Sequence variants of a minibinder against 3-demethoxyubiquinol 3-hydroxylase

The target was 3-demethoxyubiquinol 3-hydroxylase, an enzyme of ubiquinone biosynthesis. The site was a largely hydrophobic surface formed by two helical stretches and their adjoining loops. All structures and effects described here came from a model that predicts structure, and no binding was measured.

Target sequence: MALRRPGVRKGGVRRNPRKSPSGHQRLSEQPGVTRGSAVEEMVRVDHAGEYGAVRIYSGQLAVFERLPHKRKITASLLHMRDEEVEHLSKFNELIRERGVRPTVLTPFWHVAGFALGAATALMGEKAAHACTAAVEEVIDDHYRGQIEKLKDLGGEEAELAETIEKFRQEEVRHKEEALAEGAEQAVGYPLLSGVIRTGCKLAIRVAEKV

Starting binder sequence: SKLKIQLKLALAVLAILGGALKFAAKFAKDKLSDETKEEYKEFNKFLAKAAKKLIKDYEKEEQ

The predicted pose of the binder on its target:
């Protein structure tokens, strides 16, 4: 007996390019606020992640930007940081619009991100690129998981998913640029990359809870 | 030497990551799932192995 498929499929959680008109219910603090707590955690952790990325690039730039023979990497890092600042600005807006509490760990990420960026840059250009590639790979994986969940929620959360998808594509480009600049030829690359990736994944899980 | 400086910087990277996570985990310990606590313990073991490997590799290169 062949498997029979029912007729038309309704759009439920399936991808639907047409936007939902249900955004108006966001004025209510009732069950919508409770349902939205998962999205609030996403905005909180993404804000922290973009803030940390800005700090990592800032630490790397503090090493390279005054060195005349490092103009190429300096220009690349400035551009990548500018894109992360744009991402951070968007999450600042979302924090404000949705009433999300920022992570209480921001002052700590302020110092730790900078220190990590500076230390890897002091190891050399390839190590700085290895740090970038590792961090952006973690963020790419993190954003992909969020996009899938936001699409399943539908409505105006599908619009947030589209925003995060745009940012994810920019993070992938940062990773690809770092790899093209020799990230994998850094001294101790497998170990350096593995430690940074694993540490960043764990930091994300911690940050989403505080 | 150049190799000695690279070793110190690599160990500094490990210390920065370990210190950052130690502080954050202490601050959030009552909110972490058992799974996340186990991942934190495994990360500390990984850092210890990485530090030992870096030191051993440094000693071989100095032979």
């Amino acid at each position: 007996m062949a498997l029979r498929r029912p007729g038309v499929r309704k759009g439920g959680v399936r991808r639907n390019p047409r936007k939902s008109p249900s955004g108006h219910q966001r004025l209510s603090e009732q069950p919508g606020v409770t349902r939205g707590s998962a999205v609030e955690e996403m905005v909180r952790v993404d804000h922290a992640g973009e803030y940390g990325a800005v700090r990592i690039y800032s630490g790397q730039l503090a090493v390279f930007e005054r060195l005349p023979h490092k103009r190429k990497i300096t220009a690349s890092l400035l551009h990548m940081r500018d894109e992360e600042v744009e991402h951070l600005s968007k999450f600042n807006e979302l924090i404000r619009e949705r009433g999300v509490r920022p992570t209480v760990l921001t002052p700590f990420w302020h110092v730790a991100g900078f220190a990590l960026g500076a230390a890897t840059a002091l190891m050399g250009e390839k190590a700085a690129h290895a740090c970038t590639a590792a961090v952006e790979e973690v963020i790419d994986d993190h954003y992909r998981g969020q996009i899938e969940k936001l699409k399943d929620l539908g409505g105006e959360e599908a619009e947030l998913a589209e925003t995060i998808e745009k940012f994810r594509q920019e993070e992938v480009r940062h990773k690809e640029e770092a790899l093209a600049e020799g990230a994998e030829q850094a001294v101790g690359y497998p170990l350096l990359s593995g430690v940074i990736r694993t540490g960043c994944k764990l930091a994300i899980r911690v940050a989403e809870k505080v | 030497s150049k190799l000695k400086i690279q070793l110190k910087l690599a160990l500094a990277v490990l210390a920065i990551l370990g210190g950052a996570l130690k502080f954050a985990a202490k601050f959030a310990k009552d909110k972490l799932s058992d799974e996340t606590k186990e991942e934190y313990k495994e990360f500390n073991k990984f850092l210890a192995k990485a530090a030992k490997k870096l030191i051993k590799d440094y000693e071989k290169e100095e032979q």

The binder had 63 residues, arranged as two helices joined by a loop. Below, residues numbered above 100 belong to the target and all others to the binder. Each candidate was made from the best design so far, termed the baseline, and compared with it.

Mutating phenylalanine 23 to valine together with alanine 28 to phenylalanine reduced predicted binding. In the first helix, Phe23 had rested on target Phe108 and Ala28 on Val210. The candidate could not be placed reliably, so lost aromatic packing and crowding at position 28 both remained possible causes.

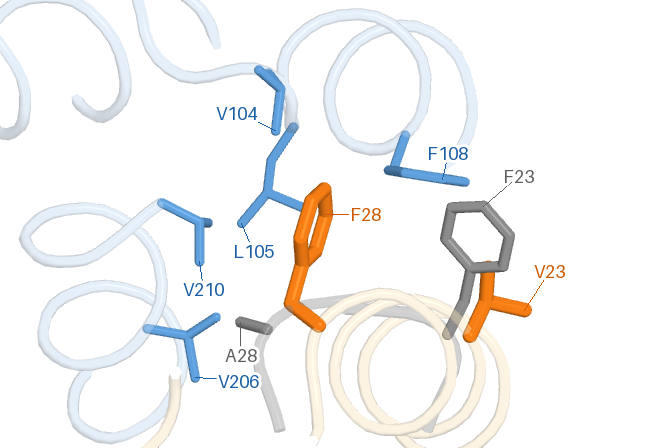
Phenylalanine 23 to valine and alanine 28 to phenylalanine, with old side chains in gray, new ones in orange and target residues, including Phe108 and Val210, in blue. The close-ups each come from a single predicted structure, whose polar contacts are dashed; the discussion ignores those that don't recur across predictions.

Changing glutamine 6 to isoleucine also reduced predicted binding. Gln6, early in the first helix, had lain against target Met123 and hydrogen-bonded to its backbone. An isoleucine side chain cannot form that bond, which may explain the loss, although the new pose was too uncertain to interpret.

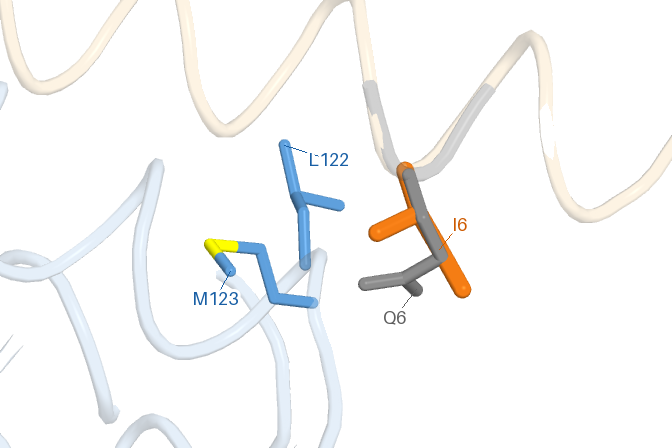
Glutamine 6 to isoleucine, with target Leu122 and Met123.

With leucine 9 mutated to lysine, predicted binding was essentially unchanged, and the baseline stayed. Lys9 kept the leucine's contacts with target Leu122 and Met123, probably through its long aliphatic stem, and added a hydrogen bond to the Leu122 backbone. Val13 gained a contact with Thr120, while Gln6 lost its packing against Met123.

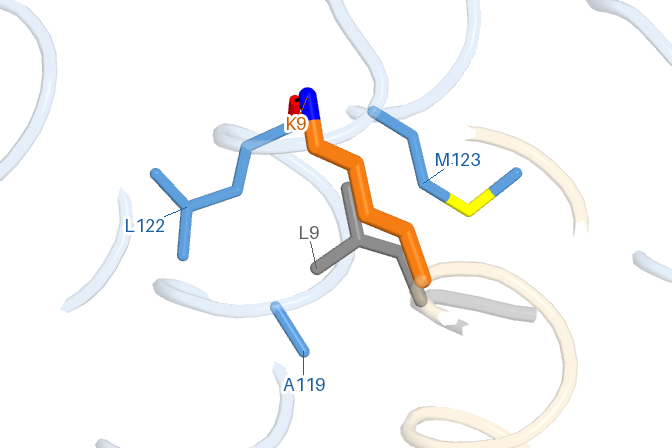
Leucine 9 to lysine, with target Ala119, Leu122 and Met123.

Mutation of alanine 28 to leucine reduced predicted binding and left no dependable pose. Both candidates with a larger residue here had now fared poorly, suggesting little room where the end of the first helix met target Val210.

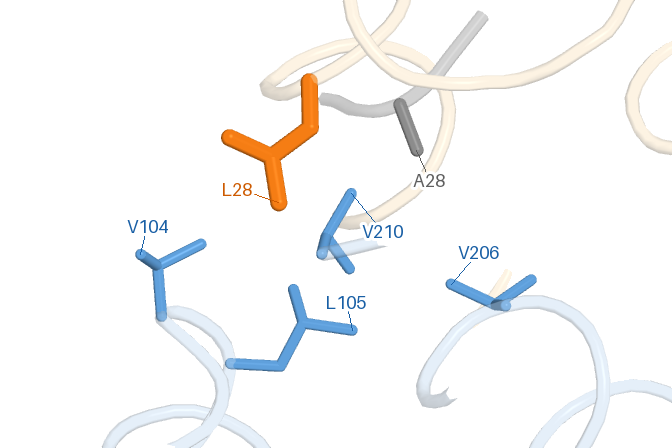
Alanine 28 to leucine, with target Val104, Leu105, Val206 and Val210.

Mutation of phenylalanine 27 to valine greatly improved predicted binding, and this candidate became the baseline. Val27 still touched target Leu105. Elsewhere, Val13 reached Leu116, Glu35 formed a salt bridge with Arg205, and Phe46 exchanged Leu191 for Thr198. The smaller hydrophobic side chain may have let the first helix settle more favorably against the target.

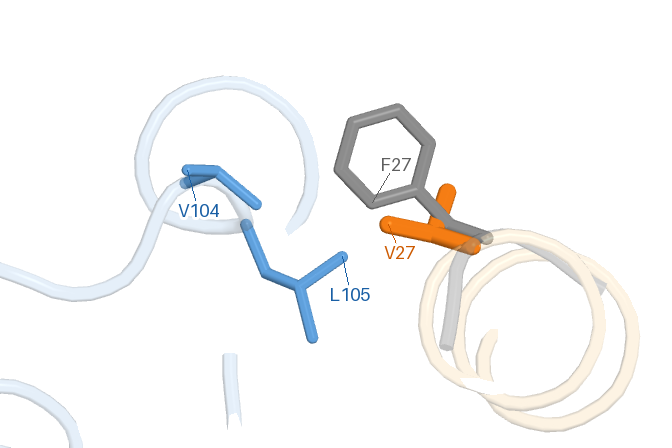
Phenylalanine 27 to valine, with target Val104 and Leu105.

When leucine 9 was mutated to alanine, predicted binding was reduced. Ala9 still met target Leu122 and Met123, and Ala10 also reached Met123, but the Glu35 salt bridge and the contact of Tyr40 with Leu202 disappeared. Since lysine had been tolerated, this position may need a side chain long enough to cover its nonpolar neighbors.

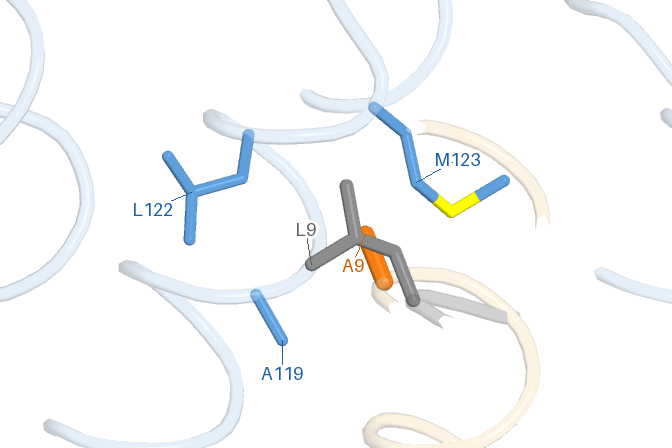
Leucine 9 to alanine, with target Ala119, Leu122 and Met123.

A candidate combining phenylalanine 23 to isoleucine with glutamate 39 to leucine showed reduced predicted binding. Ile23 kept target Phe108 but lost Leu105. In the second helix, Leu39 lay against Lys201 and Leu202 in place of the glutamate's salt bridge to Arg205, and the Glu35 bridge went too. Leaving that arginine without an acidic partner was a plausible cost, although neither mutation was tested alone.

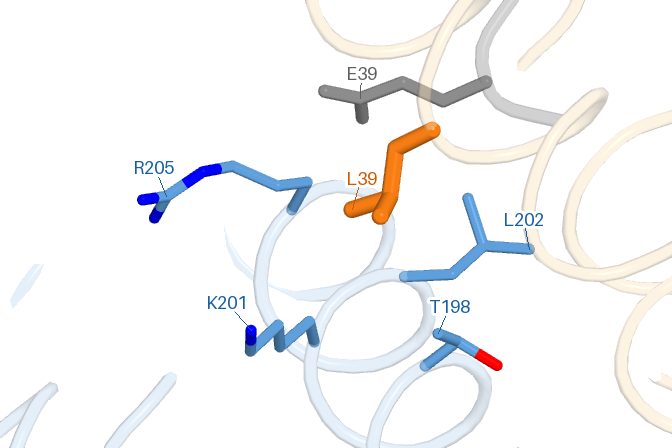
Glutamate 39 to leucine, with target Thr198, Lys201, Leu202 and Arg205.

Pairing phenylalanine 23 to alanine with leucine 54 to phenylalanine improved predicted binding, and both were carried forward. Ala23 touched only target Phe108, while Phe54, in the second helix, kept the leucine's contact with Leu191. Ile16 gained Ala112 and Val27 gained Phe108, although the Glu35 salt bridge was lost. Better seating of the first helix or the broader ring at position 54 could have been responsible.

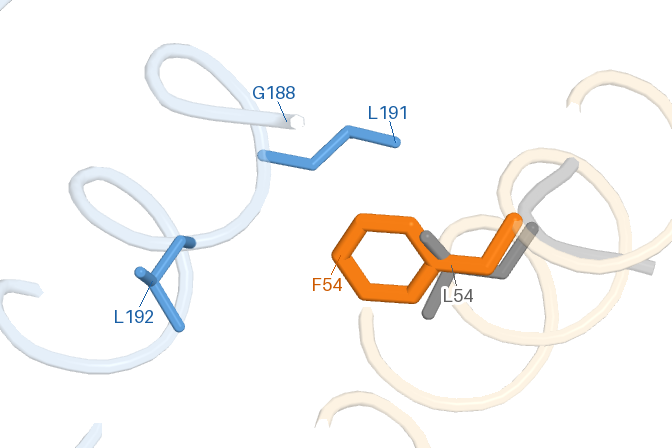
Leucine 54 to phenylalanine, with target Gly188, Leu191 and Leu192.

Changing phenylalanine 46 to tryptophan sharply reduced predicted binding. Phe46, midway along the second helix, had covered target Gly194, Val195 and Thr198. The shallow hollow over the glycine may have been too small for an indole ring, but no reliable pose was available to check this.

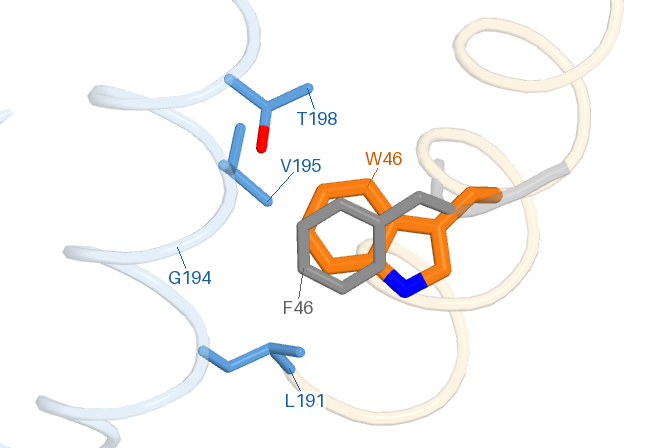
Phenylalanine 46 to tryptophan, with target Leu191, Gly194, Val195 and Thr198.

For leucine 17 to phenylalanine, predicted binding was greatly reduced. Leu17, in the middle of the first helix, had contacted target Val195 and Ile196, whereas Phe17 met Leu116 on the other helical stretch. The rigid ring apparently did not fit the space that leucine had filled.

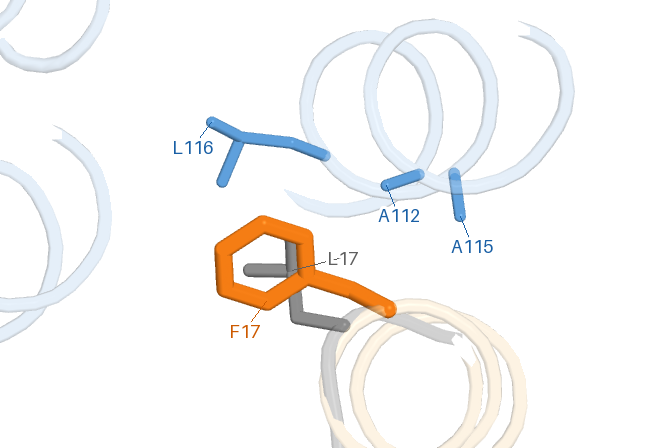
Leucine 17 to phenylalanine, with the old binder overlaid on the new pose beside target Ala112, Ala115 and Leu116.

Together, leucine 9 to valine and valine 27 to phenylalanine strongly reduced predicted binding. Val9 kept target Leu122 and Met123 and added Ala119, while Phe27 kept Leu105 but exchanged Phe108 for Val104. Between them, Ile16 lost Ala112 and Leu116. The earlier single mutation at position 27 pointed to the restored ring as a likely cause, though shortening residue 9 may have contributed.

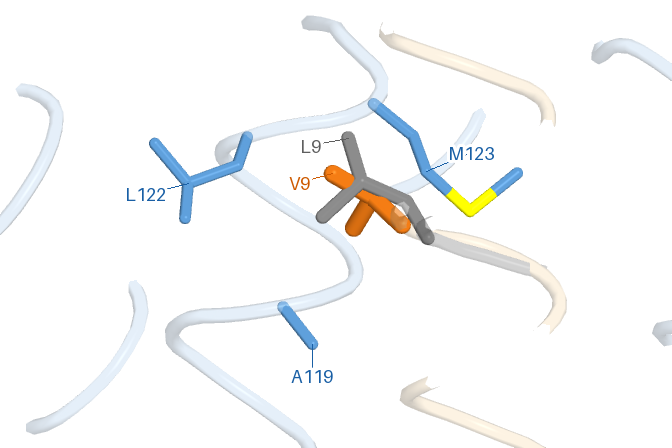
Leucine 9 to valine, with target Ala119, Leu122 and Met123.

Mutating alanine 50 to asparagine reduced predicted binding. Ala50, in the second helix, had only grazed target Leu191 and Val195, and Asn50 found no consistent partner. The binder shifted, and the Gln6 hydrogen bond moved from the backbone of Met123 to that of Leu122. A larger, polar amide was probably ill suited to this nonpolar patch.

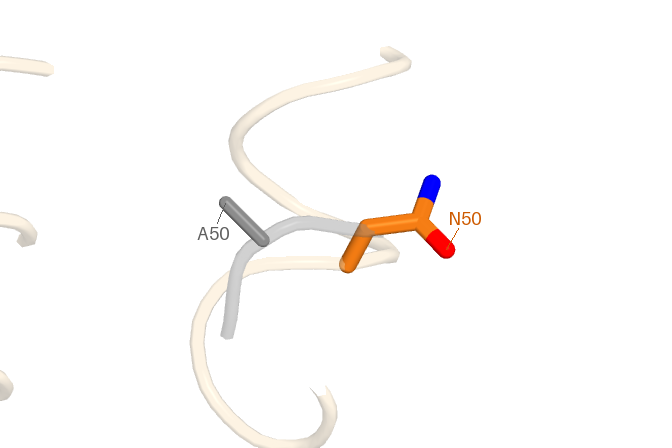
Alanine 50 to asparagine, with the old binder overlaid on the new pose and no target residue near enough to draw.

With leucine 32 changed to lysine, predicted binding was greatly reduced. Leu32, in the connecting loop, had rested on target Val206. The candidate's placement was uncertain, but a charge at this position plausibly removed a hydrophobic anchor.

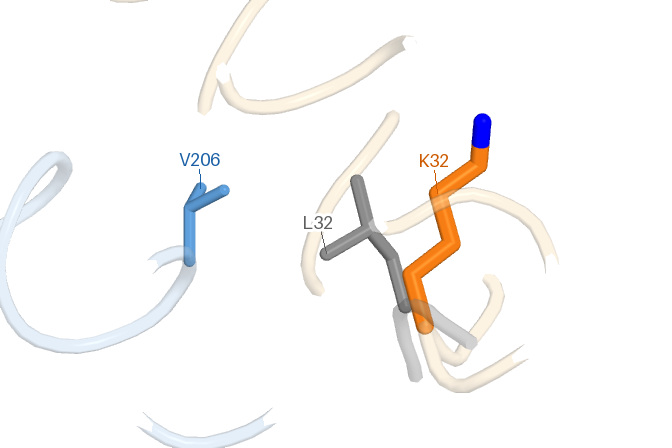
Leucine 32 to lysine, superimposed on the earlier design's pose beside target Val206.

Combining leucine 14 to methionine with phenylalanine 43 to tyrosine left predicted binding about unchanged, and neither was kept. Met14 only brushed target Val195, against which Leu14 had packed. Tyr43 preserved the ring's contacts with Val195, Thr198, Gly199 and Leu202 and hydrogen-bonded to the Val195 backbone, while Phe54 gained Gly188. The mutations may have been individually neutral or may have offset each other.

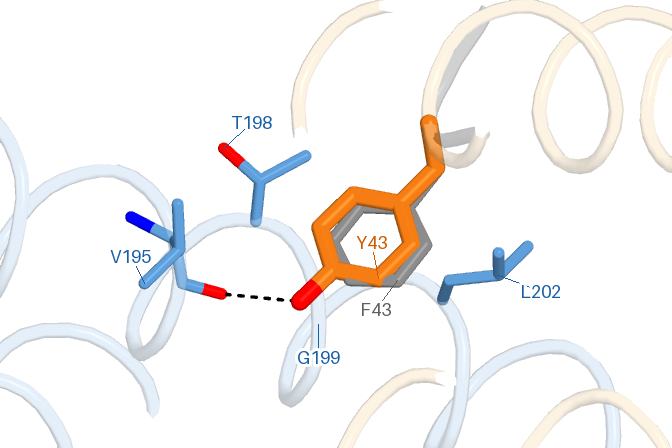
Phenylalanine 43 to tyrosine, with target Val195, Thr198, Gly199 and Leu202.

Changing aspartate 57 to isoleucine greatly improved predicted binding and gave a new baseline. Asp57, late in the second helix, had made no consistent target contact, whereas Ile57 lay against Gly188 in a target loop. Tyr58 gained Val187, Phe54 gained Leu192 and Lys31 gained Val210, while Phe43 lost Val195. Replacing a charge with a nonpolar side chain probably extended the hydrophobic interface over this loop.

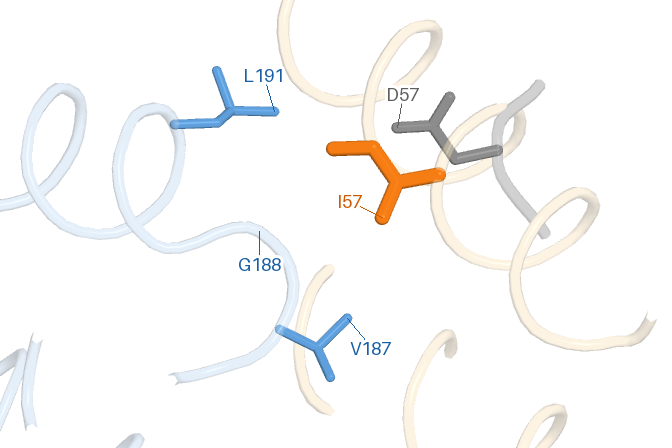
Aspartate 57 to isoleucine, with target Val187, Gly188 and Leu191.

This candidate was the best overall, with a confidently modelled interface and predicted binding greatly improved over the start. It carried phenylalanine 23 to alanine, phenylalanine 27 to valine, leucine 54 to phenylalanine and aspartate 57 to isoleucine.

Final binder sequence: SKLKIQLKLALAVLAILGGALKAAAKVAKDKLSDETKEEYKEFNKFLAKAAKKFIKIYEKEEQ

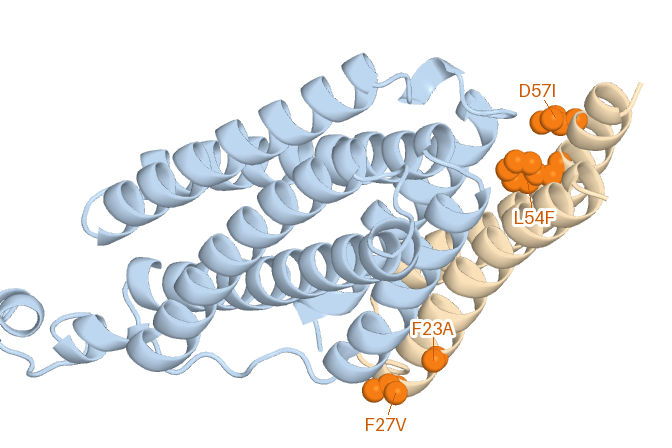
The final complex, with the target in pale blue, the binder in pale orange and side chains that differ from the start as orange spheres.

Overall, the predictions favored a long hydrophobic face with side chains closely matched to the available space. On the first helix, this meant a long side chain at position 9 against target Leu122 and Met123, leucine at 17 against Val195 and Ile196, and compact residues at 27 and 28. Ile16 and Leu21 also lined the interface but were not varied. The loop favored leucine at 32 against Val206. The second helix favored phenylalanine at 46 over Gly194, alanine at 50 and isoleucine at 57, with an aromatic ring at 43 lying over Gly199. Alanine at 23 and phenylalanine at 54 were supported only as a pair.

At the edges, the predictions favored keeping Gln6 for its backbone hydrogen bond and, less certainly, Glu39 opposite target Arg205. New hydrogen bonds from positions 9 and 43 came with no net gain. The changes to avoid, on these predictions, were added bulk at 17, 27, 28 or 46, a short side chain at 9, and polar or charged groups at 32, 50 or 57.